# Side-chain changes in a nanobody designed against a DUF2461 domain-containing protein

Target, a DUF2461 domain-containing protein from a Rhodothermales bacterium: MRINPETIAFITDLAANNDRDWFAAHRSRYDEALENVKAFGESLVSRMNRADDIERHRHYRIYRDVRFSKDKTPYNPRFGISLMRRKPHLRGSYFVDIEPAQTRVVVGFWGPNSADLALIRDHIDHEGDRFREVVENPELKLVYDRLSGDALKTAPRGYRQDHPHIDLLRHKQFLFRTSFTPAETLAPAFLEDLVFALSAIRPFFDHMSDVLAHDENGVRLY

Starting binder, a nanobody (VHH) of 122 residues: QVQLVESGGGVVQAGGSLRLSCAASGSEHRFYPMAWYRQAPGNVRRLVAAITYSQGRTNYEDSVRGRFTISRDNAENTVSLQMNSLKPEDTAIYYCNVVSFNPETLLILTSWGQGTQVTVSS

Predicted structure:
């Protein structure tokens, strides 16, 4: 299963002609590109589920909500796919975003709720060297850029600014990112290469799933 | 199973250059990362440079950035490390590291070379 050149060509043209009249005139190209991306997404989930448990995947909408935006362009010139692992036992999500100039891959935790974030921070507080070993693992760095995501500018409430792991405690999101060129995205091997990239985060996802499976007293929740 | 053949180590004067090479064989392992690590006496093994799978993105430890260049030849499945402006503190055993991937099981396996000594004399 492959990403068709026409799919990249469509979002490239949409980015340059982002208006309702152009989109209406090119609707059949959109329909064909979306069909290609949906078939690719089905293949991706099937391949991932040889060793993972993806409960569902979603295709992001092409339409922008511009009601409160200064940028009034009506469409997102990209095809986004999110893969959600089966909660509560398997935590973490995958995001694949096919854009005209690259395919972005983002994996991790976009917004843990307050209870989950408290558990993660408690783990960093008491076992921060172990957490750091996981997120700064040299094998992870072979595939992904360093840990990223939104973070507080100062210490979270209840933690000292001089905490040895304050840089990790400030995180509100725990994300890893990599990318593919358009040539790589169009290559016959792209599906396999993407499955490799997503599989490479597994030690971090396993670690975080374990962290989130226990309460603050170390009692297993499920 | 990936087999690794390393070459290019040796003794060189400070300011000199060496080129390390590592050939990976035994499969059609496309798009898996290749890297060089080093271990100085009394220290842990540390990443020196990596080149990611298909896009050729590189990553360098700060102490070698601008002096060392990692490259790969996908046709020969070979990773090389060009080491310029060598310093005595670069003296170490250098190890090739290759990641293999089984697409049926999703298993990722890391293979290591035997190591090659680099000695930089002042």
């Amino acid at each position: 299963m492959r990403i068709n050149p026409e799919t990249i060509a469509f979002i490239t043209d949409l980015a340059a002609n982002n208006d309702r009249d152009w989109f209406a005139a090119h609707r059949s190209r959109y329909d064909e590109a979306l069909e290609n991306v949906k078939a690719f997404g089905e293949s991706l989930v099937s391949r991932m589920n040889r060793a993972d448990d993806i409960e569902r995947h979603r295709h992001y909408r092409i339409y922008r909500d511009v009601r409160f935006s200064k940028d009034k362009t009506p469409y997102n010139p990209r095809f986004g796919i999110s893969l959600m692992r089966r909660k509560p036992h398997l935590r973490g999500s995958y995001f694949v975003d096919i854009e005209p100039a690259q395919t972005r891959v983002v994996v991790g935790f976009w917004g843990p709720n307050s209870a989950d974030l408290a558990l993660i921070r408690d783990h960093i507080d008491h076992e921060g060297d172990r957490f750091r070993e996981v997120v700064e693992n040299p094998e992870l760095k072979l595939v992904y850029d360093r840990l990223s995501g939104d973070a507080l500018k100062t210490a979270p409430r209840g933690y000292r600014q001089d905490h040895p792991h304050i840089d990790l405690l400030r995180h509100k999101q725990f994300l890893f990112r990599t990318s593919f060129t358009p040539a790589e995205t169009l290559a016959p091997a792209f599906l396999e290469d993407l499955v490799f990239a997503l599989s490479a985060i597994r030690p971090f996802f396993d670690h975080m799933s374990d962290v989130l499976a226990h309460d603050e007293n170390g009692v297993r929740l499920y | 199973q990936v087999q690794l053949v390393e070459s290019g180590g040796g003794v060189v004067q400070a300011g000199g250059s060496l080129r390390l090479s590592c050939a990976a064989s035994g499969s059609e392992h496309r798009f898996y990362p290749m890297a060089w690590y080093r271990q100085a006496p009394g220290n842990v093994r540390r990443l020196v440079a990596a080149i990611t799978y298909s896009q050729g993105r590189t990553n360098y430890e700060d102490s070698v950035r601008g002096r060392f260049t990692i490259s790969r030849d996908n046709a020969e499945n070979t990773v090389s490390l060009q080491m310029n402006s060598l310093k005595p503190e670069d003296t170490a055993i250098y190890y090739c590291n290759v990641v293999s991937f089984n697409p049926e099981t999703l298993l990722i396996l890391t293979s290591w070379g035997q190591g090659t000594q680099v000695t930089v004399s002042s």

The site was largely helical. In the starting model, the binder covered a hydrophobic patch formed by target L142, V195 and F196, bordered by the charged target residues R50, E139 and D193. All structures and shifts in binding described here were computed, and none was measured. Residues are numbered sequentially along each chain, without an antibody numbering scheme. Each design was made from, and compared with, the best one so far, termed the incumbent.

## CDR1 and CDR3 around target F196

The first design combined F31K, P33L, R57S and F101L. Binder F31 had rested on target D193, P33 on L142 and F196, and F101 on V195 and F196, while R57 grazed T178. This binder was predicted to bind far less avidly than the incumbent. K31 held no stable contact, L33 reached only target L142, and binder Y53 left target F180. L101 kept both partners, and S57 brushed target E184. Thinner CDR1 packing may have contributed, but no change was isolated.

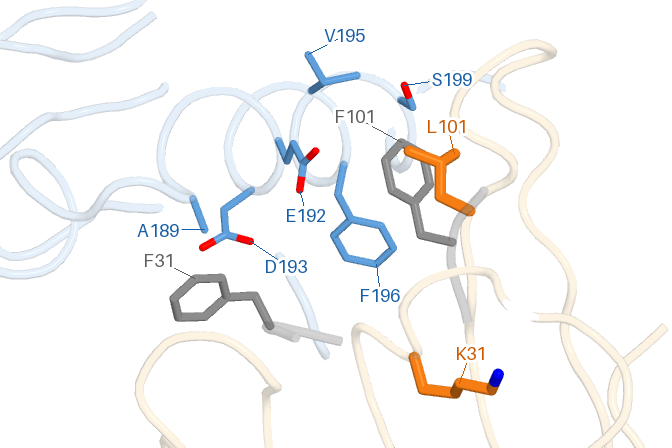
F101L and F31K near target D193, V195 and F196, with old side chains in gray, new ones in orange and target residues in blue. Here and below, any dashes link polar atoms that lie close in one sampled model; the description keeps to bonds found in a majority of the models.

F101I changed only the CDR3 phenylalanine that lay against target V195 and F196. The prediction was reduced binding. I101 retained F196 but not V195, binder I108 lost target S199 and A200, and binder Y53 lost target F180. The shorter, β-branched side chain probably could not cover as much of the helix as the ring.

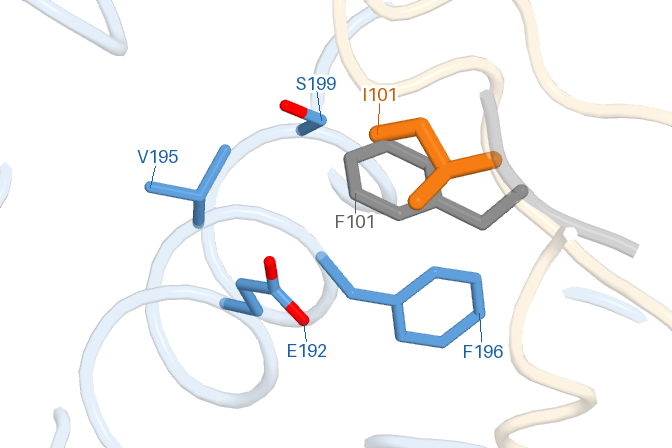
F101I beside target E192, V195, F196 and S199.

P33V replaced the CDR1 proline that sat against target L142 and F196. The variant was expected to keep about the affinity of the incumbent, and was not carried forward. Valine preserved both contacts, suggesting that another compact nonpolar residue could serve here. Binder Y53 again parted from target F180, apparently at little cost.

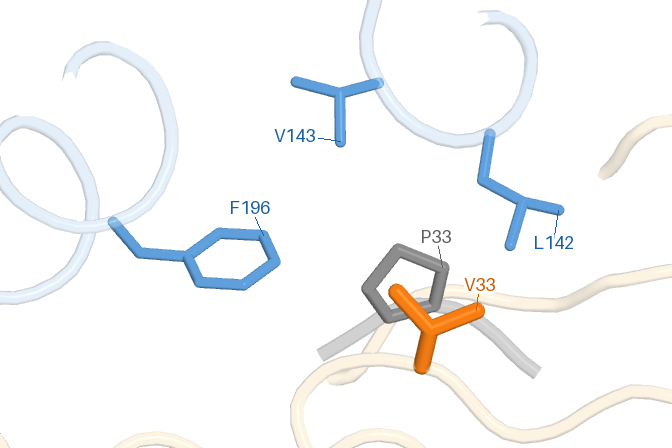
P33V beside target L142, V143 and F196.

S54R and I108Q were introduced together. Binder S54 had skimmed target E184 and D193, and I108 had been seated on target F196, S199 and A200. The calculation suggested much poorer binding, and the binder could not be placed reliably. Crowding by arginine or a polar amide against target F196 could each have been responsible.

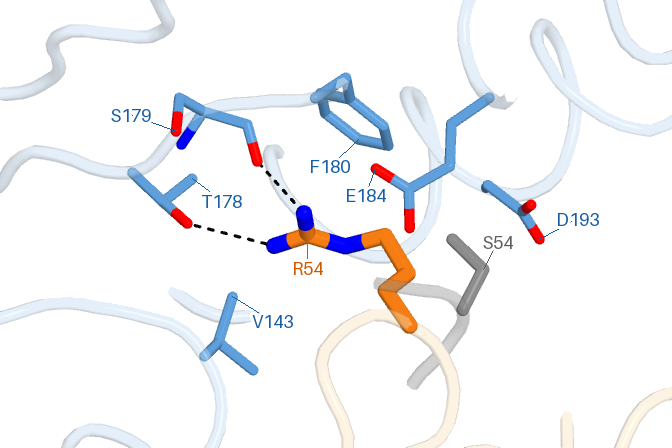
S54R with target F180, E184 and D193.

I108A alone trimmed the same CDR3 side chain, which touched target F196, S199 and A200, to a methyl group. Relative to the incumbent, it greatly weakened the modelled association. No dependable binding geometry emerged. The hydrophobic bulk of isoleucine therefore seemed important for holding CDR3 against this helix.

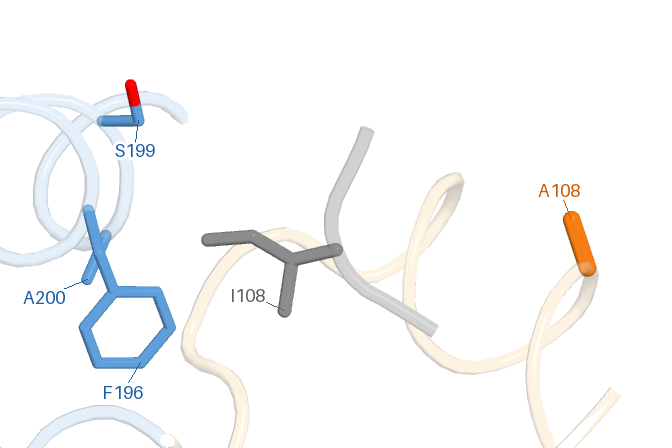
I108A, superposed on the earlier pose, with target F196, S199 and A200.

## CDR2 and neighbouring loops near target E184 and D193

Q55T shortened a CDR2 glutamine that made only glancing contact with target T181 and E184. The resulting binder was predicted to bind more avidly, and it became the incumbent. T55 lay against target E184 and hydrogen-bonded to it, although binder Y53 lost target F180. Threonine may have offered the acidic residue a donor on a less flexible side chain.

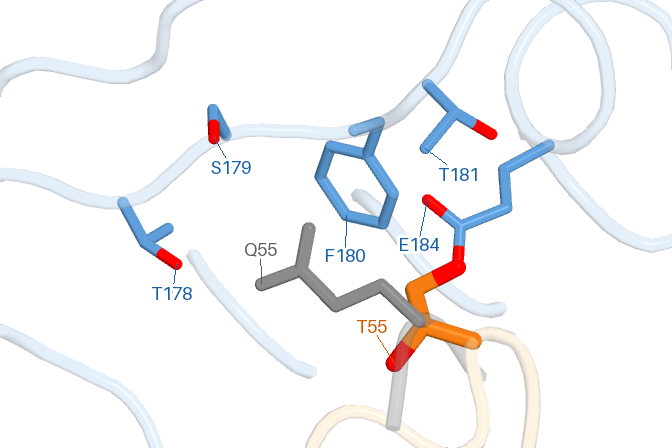
Q55T beside target F180, T181 and E184.

On the T55 background, the next design combined Y32M, N59P, L106V and I108N. Binder Y32 had hydrogen-bonded to target D193 and touched F196, L106 had contacted target M48 and A51, and I108 target F196, S199 and A200. Binder N59 had no consistent partner. The prediction was sharply reduced binding, with no trustworthy model of the complex. Given the I108A result, losing the isoleucine was a plausible cause, though the other changes may have added to it.

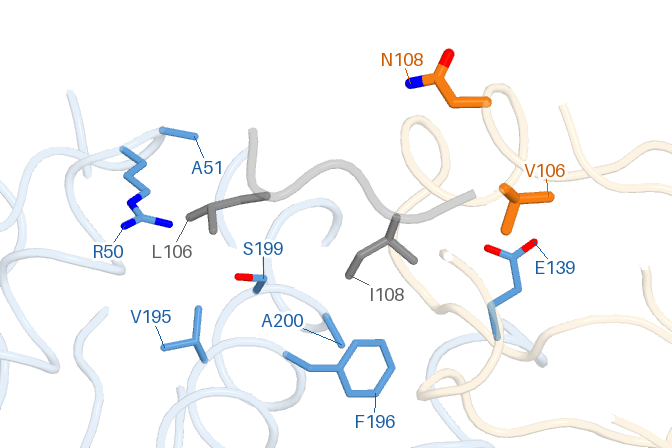
L106V and I108N, superposed on the earlier pose, with target A51, V195, F196 and S199.

Another design carried Y32F, P33K, R57S and F101H. Binder Y32, P33 and F101 had all touched target F196, Y32 also hydrogen-bonding to target D193, while R57 brushed target S179. The variant was expected to lose much of its affinity, and its position on the target was uncertain. Removing the tyrosine hydroxyl or bringing charged and polar groups onto the hydrophobic patch might each explain this.

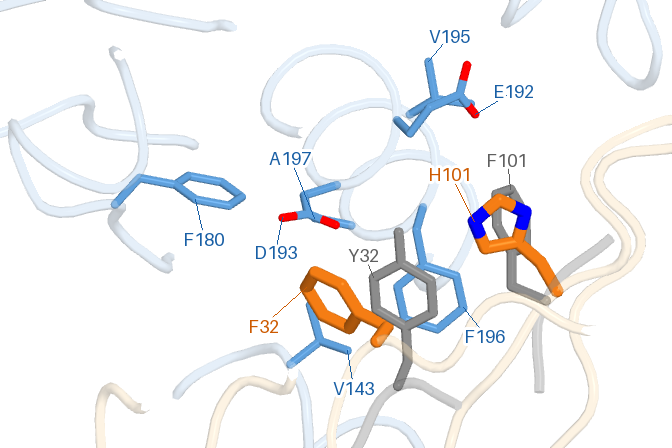
Y32F and F101H with target E192, D193, V195 and F196.

T52M and S54G altered two CDR2 residues, of which T52 had no persistent contact and S54 hydrogen-bonded to target D193. Modelling suggested far poorer binding. M52 reached target D193 and F196, and G54 bonded to D193 through its backbone. However, binder R30 lost its salt bridge to D193, and binder Y32 exchanged its D193 contacts for target E192. Methionine may have competed with Y32 for the same surface.

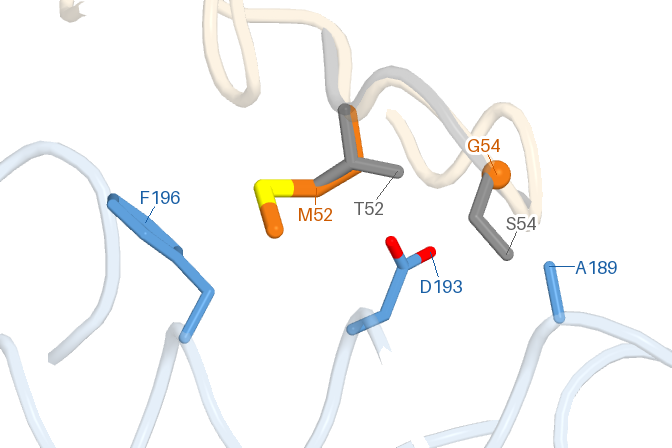
S54G and T52M with target A189, D193 and F196, the old binder superposed on the new pose.

R57F put an aromatic ring in place of the arginine that grazed target S179. Relative to the incumbent, it markedly weakened the predicted association. F57 made a backbone hydrogen bond to target E184, but its ring found no steady packing. Binder T55 lost its hold on E184, and binder T110 its packing against target E139. In this setting, phenylalanine seemed to disturb more than a few new contacts elsewhere could repay.

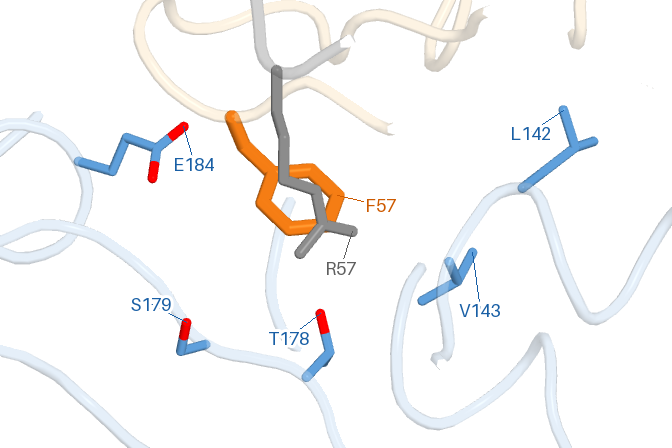
R57F with target V143, T178, S179 and E184.

T52M and S54G were then combined with Y32T and Y53L. In the incumbent, Y32 and S54 hydrogen-bonded to target D193, Y32 also touched F196, and T52 and Y53 lacked stable contacts. This binder was predicted to bind more avidly, and all four changes were carried forward. M52 now lay against target F180, D193 and F196, the G54 backbone bonded to D193, and T32 and L53 touched the target only lightly. Framework residues Y37 and L47 gained packing on target L142, although the binder's R30 salt bridge and T55 hydrogen bond to target E184 were lost. Replacing one or both tyrosines probably gave methionine room to settle.

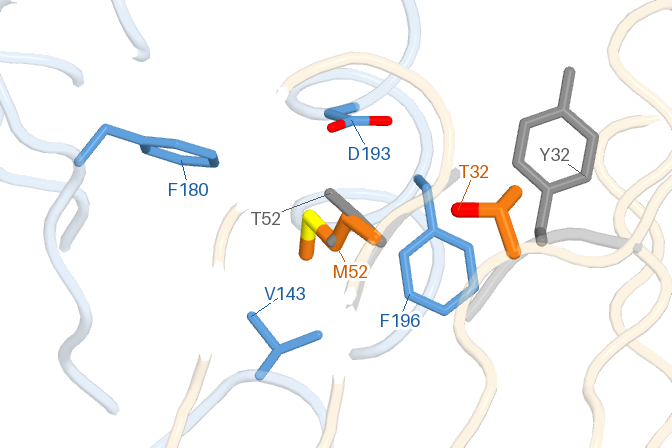
T52M and Y32T with target F180, D193 and F196, the old binder superposed on the new pose.

## CDR2 between target K141 and F190

N59Y replaced a binder asparagine that by now hydrogen-bonded to the backbone of target K141. The prediction was a large reduction in binding, and no reliable arrangement was found. A small amide suits an exposed backbone, and tyrosine was probably too large to reproduce that geometry.

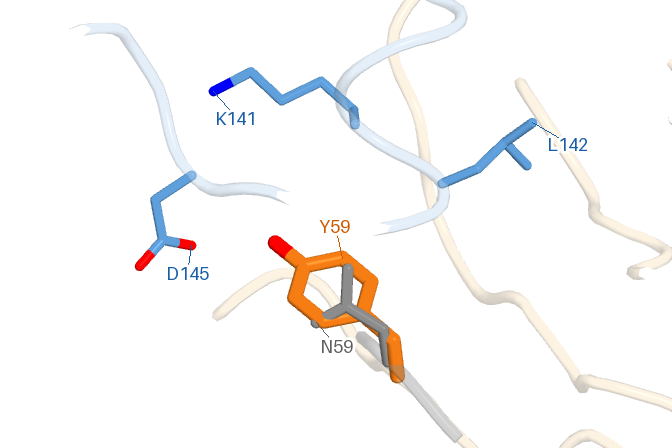
N59Y, superposed on the earlier pose, with target K141, L142 and D145.

R57F was tried on this incumbent too. Here R57 hydrogen-bonded to target T178 and the S179 backbone, and lay along F180 and E184. The variant was expected to gain affinity and became the incumbent. F57 gave up those hydrogen bonds but packed against target V143, F180 and E184, while binder M52 lost F180. The remodelled CDR2 had presumably brought position 57 within reach of a nonpolar surface, which would explain why the same change had fared so differently before.

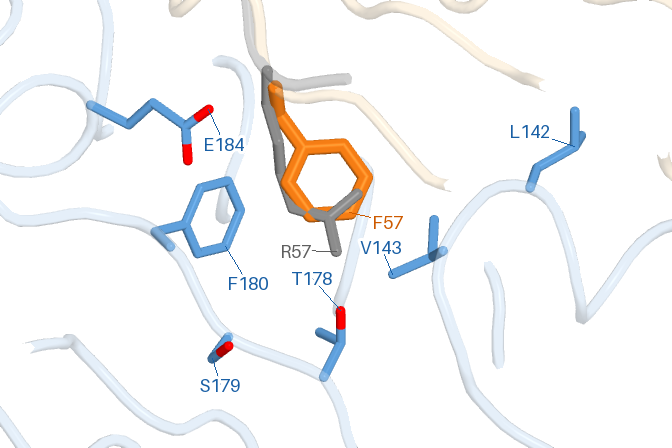
R57F with target V143, T178, F180 and E184.

The following design combined T55P, F57T, L106T and I108V. Binder T55 had contacted target E184, A187 and F190 and bonded to D193 through both side chain and backbone. Binder F57 had covered target V143, F180 and E184, L106 target M48 and A51, and I108 target F196, S199 and A200. The calculation suggested much poorer binding and gave no credible placement. Proline lacks both a hydroxyl and a backbone NH, and the other changes removed hydrophobic bulk, so several causes were possible.

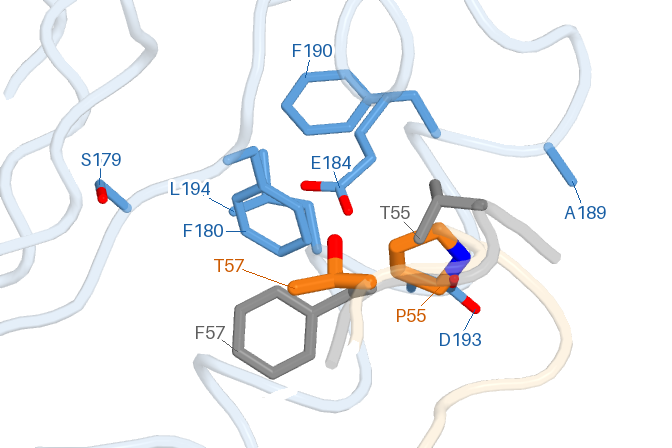
T55P and F57T, superposed on the earlier pose, with target F180, E184, F190 and D193.

G56K added a long cationic side chain at a CDR2 glycine that lightly touched target E184 and D193. Relative to the incumbent, it severely weakened the computed association, leaving the pose unresolved. Despite the nearby acids, the loop may have needed glycine's small size or backbone freedom.

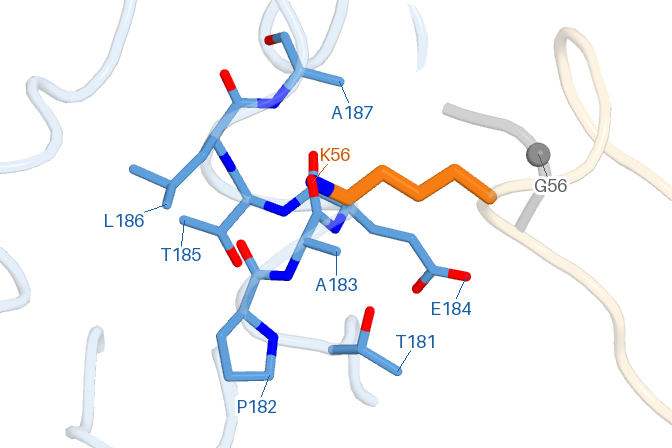
G56K, superposed on the earlier pose, with target T181, E184 and A187.

## Loop positions around target E192 and D193

F31I and P103L were made together. Binder F31 no longer had a stable contact, and P103 made a backbone hydrogen bond to target R50. This binder was predicted to bind more avidly than the incumbent and replaced it. L103 kept the bond and added packing against target E192, while I31 found no steady partner. Binder R30 regained target D193, M52 regained target F180, and N59 bonded to the backbone of target Y144, although binder G54 and T110 lost hydrogen bonds. The leucine contact may have helped, but an indirect effect of I31 could not be excluded.

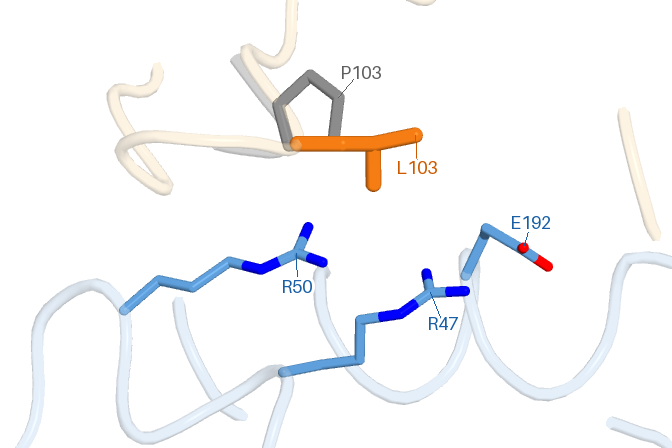
P103L beside target R47, R50 and E192.

M52Y and G54L enlarged two CDR2 residues. M52 had nestled against target F180, D193 and F196, and G54 had skirted target A187, A189 and D193. The prediction was greatly reduced binding, without a well-defined complex. A rigid ring at 52 or a branched side chain at 54 may have overfilled the space, though their effects were not separated.

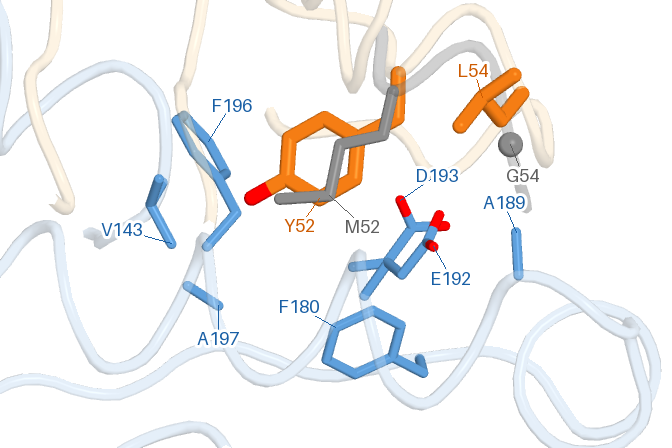
M52Y and G54L with target F180, A189, D193 and F196.

## The interface as a whole

The best design carried F31I, Y32T, T52M, Y53L, S54G, Q55T, R57F and P103L. It was predicted to bind far better than the starting nanobody, and its interface was modelled with confidence.

Its sequence was: QVQLVESGGGVVQAGGSLRLSCAASGSEHRITPMAWYRQAPGNVRRLVAAIMLGTGFTNYEDSVRGRFTISRDNAENTVSLQMNSLKPEDTAIYYCNVVSFNLETLLILTSWGQGTQVTVSS

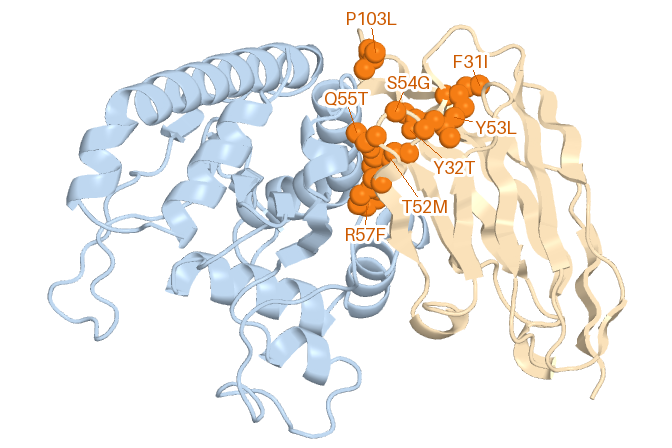
The whole final complex, with the target in pale blue, the binder in pale orange and side chains that differ from the start as orange spheres.

The predictions favored a binder that surrounded target F196 with nonpolar side chains, here P33, M52, V99, F101 and I108. Single changes supported phenylalanine over isoleucine at 101 and isoleucine over alanine at 108, while 33 accepted proline or valine. At the edges of the best model, binder L106 covered target M48, A51 and V195, and binder R30, D62 and E104 formed salt bridges with target D193, R146 and R50, respectively.

In CDR2, they favored small hydrogen-bonding residues at 55 and 59: threonine facing target D193, and asparagine facing the backbone of target K141 and Y144. Methionine at 52 with glycine at 54 was favored only alongside smaller residues at 32 and 53, and phenylalanine at 57 only after that remodelling. The changes to avoid, by these predictions, were shrinking the side chains around target F196 at binder 101 and 108 or making them polar, and adding bulk at binder G56, N59 or the M52 and G54 pair.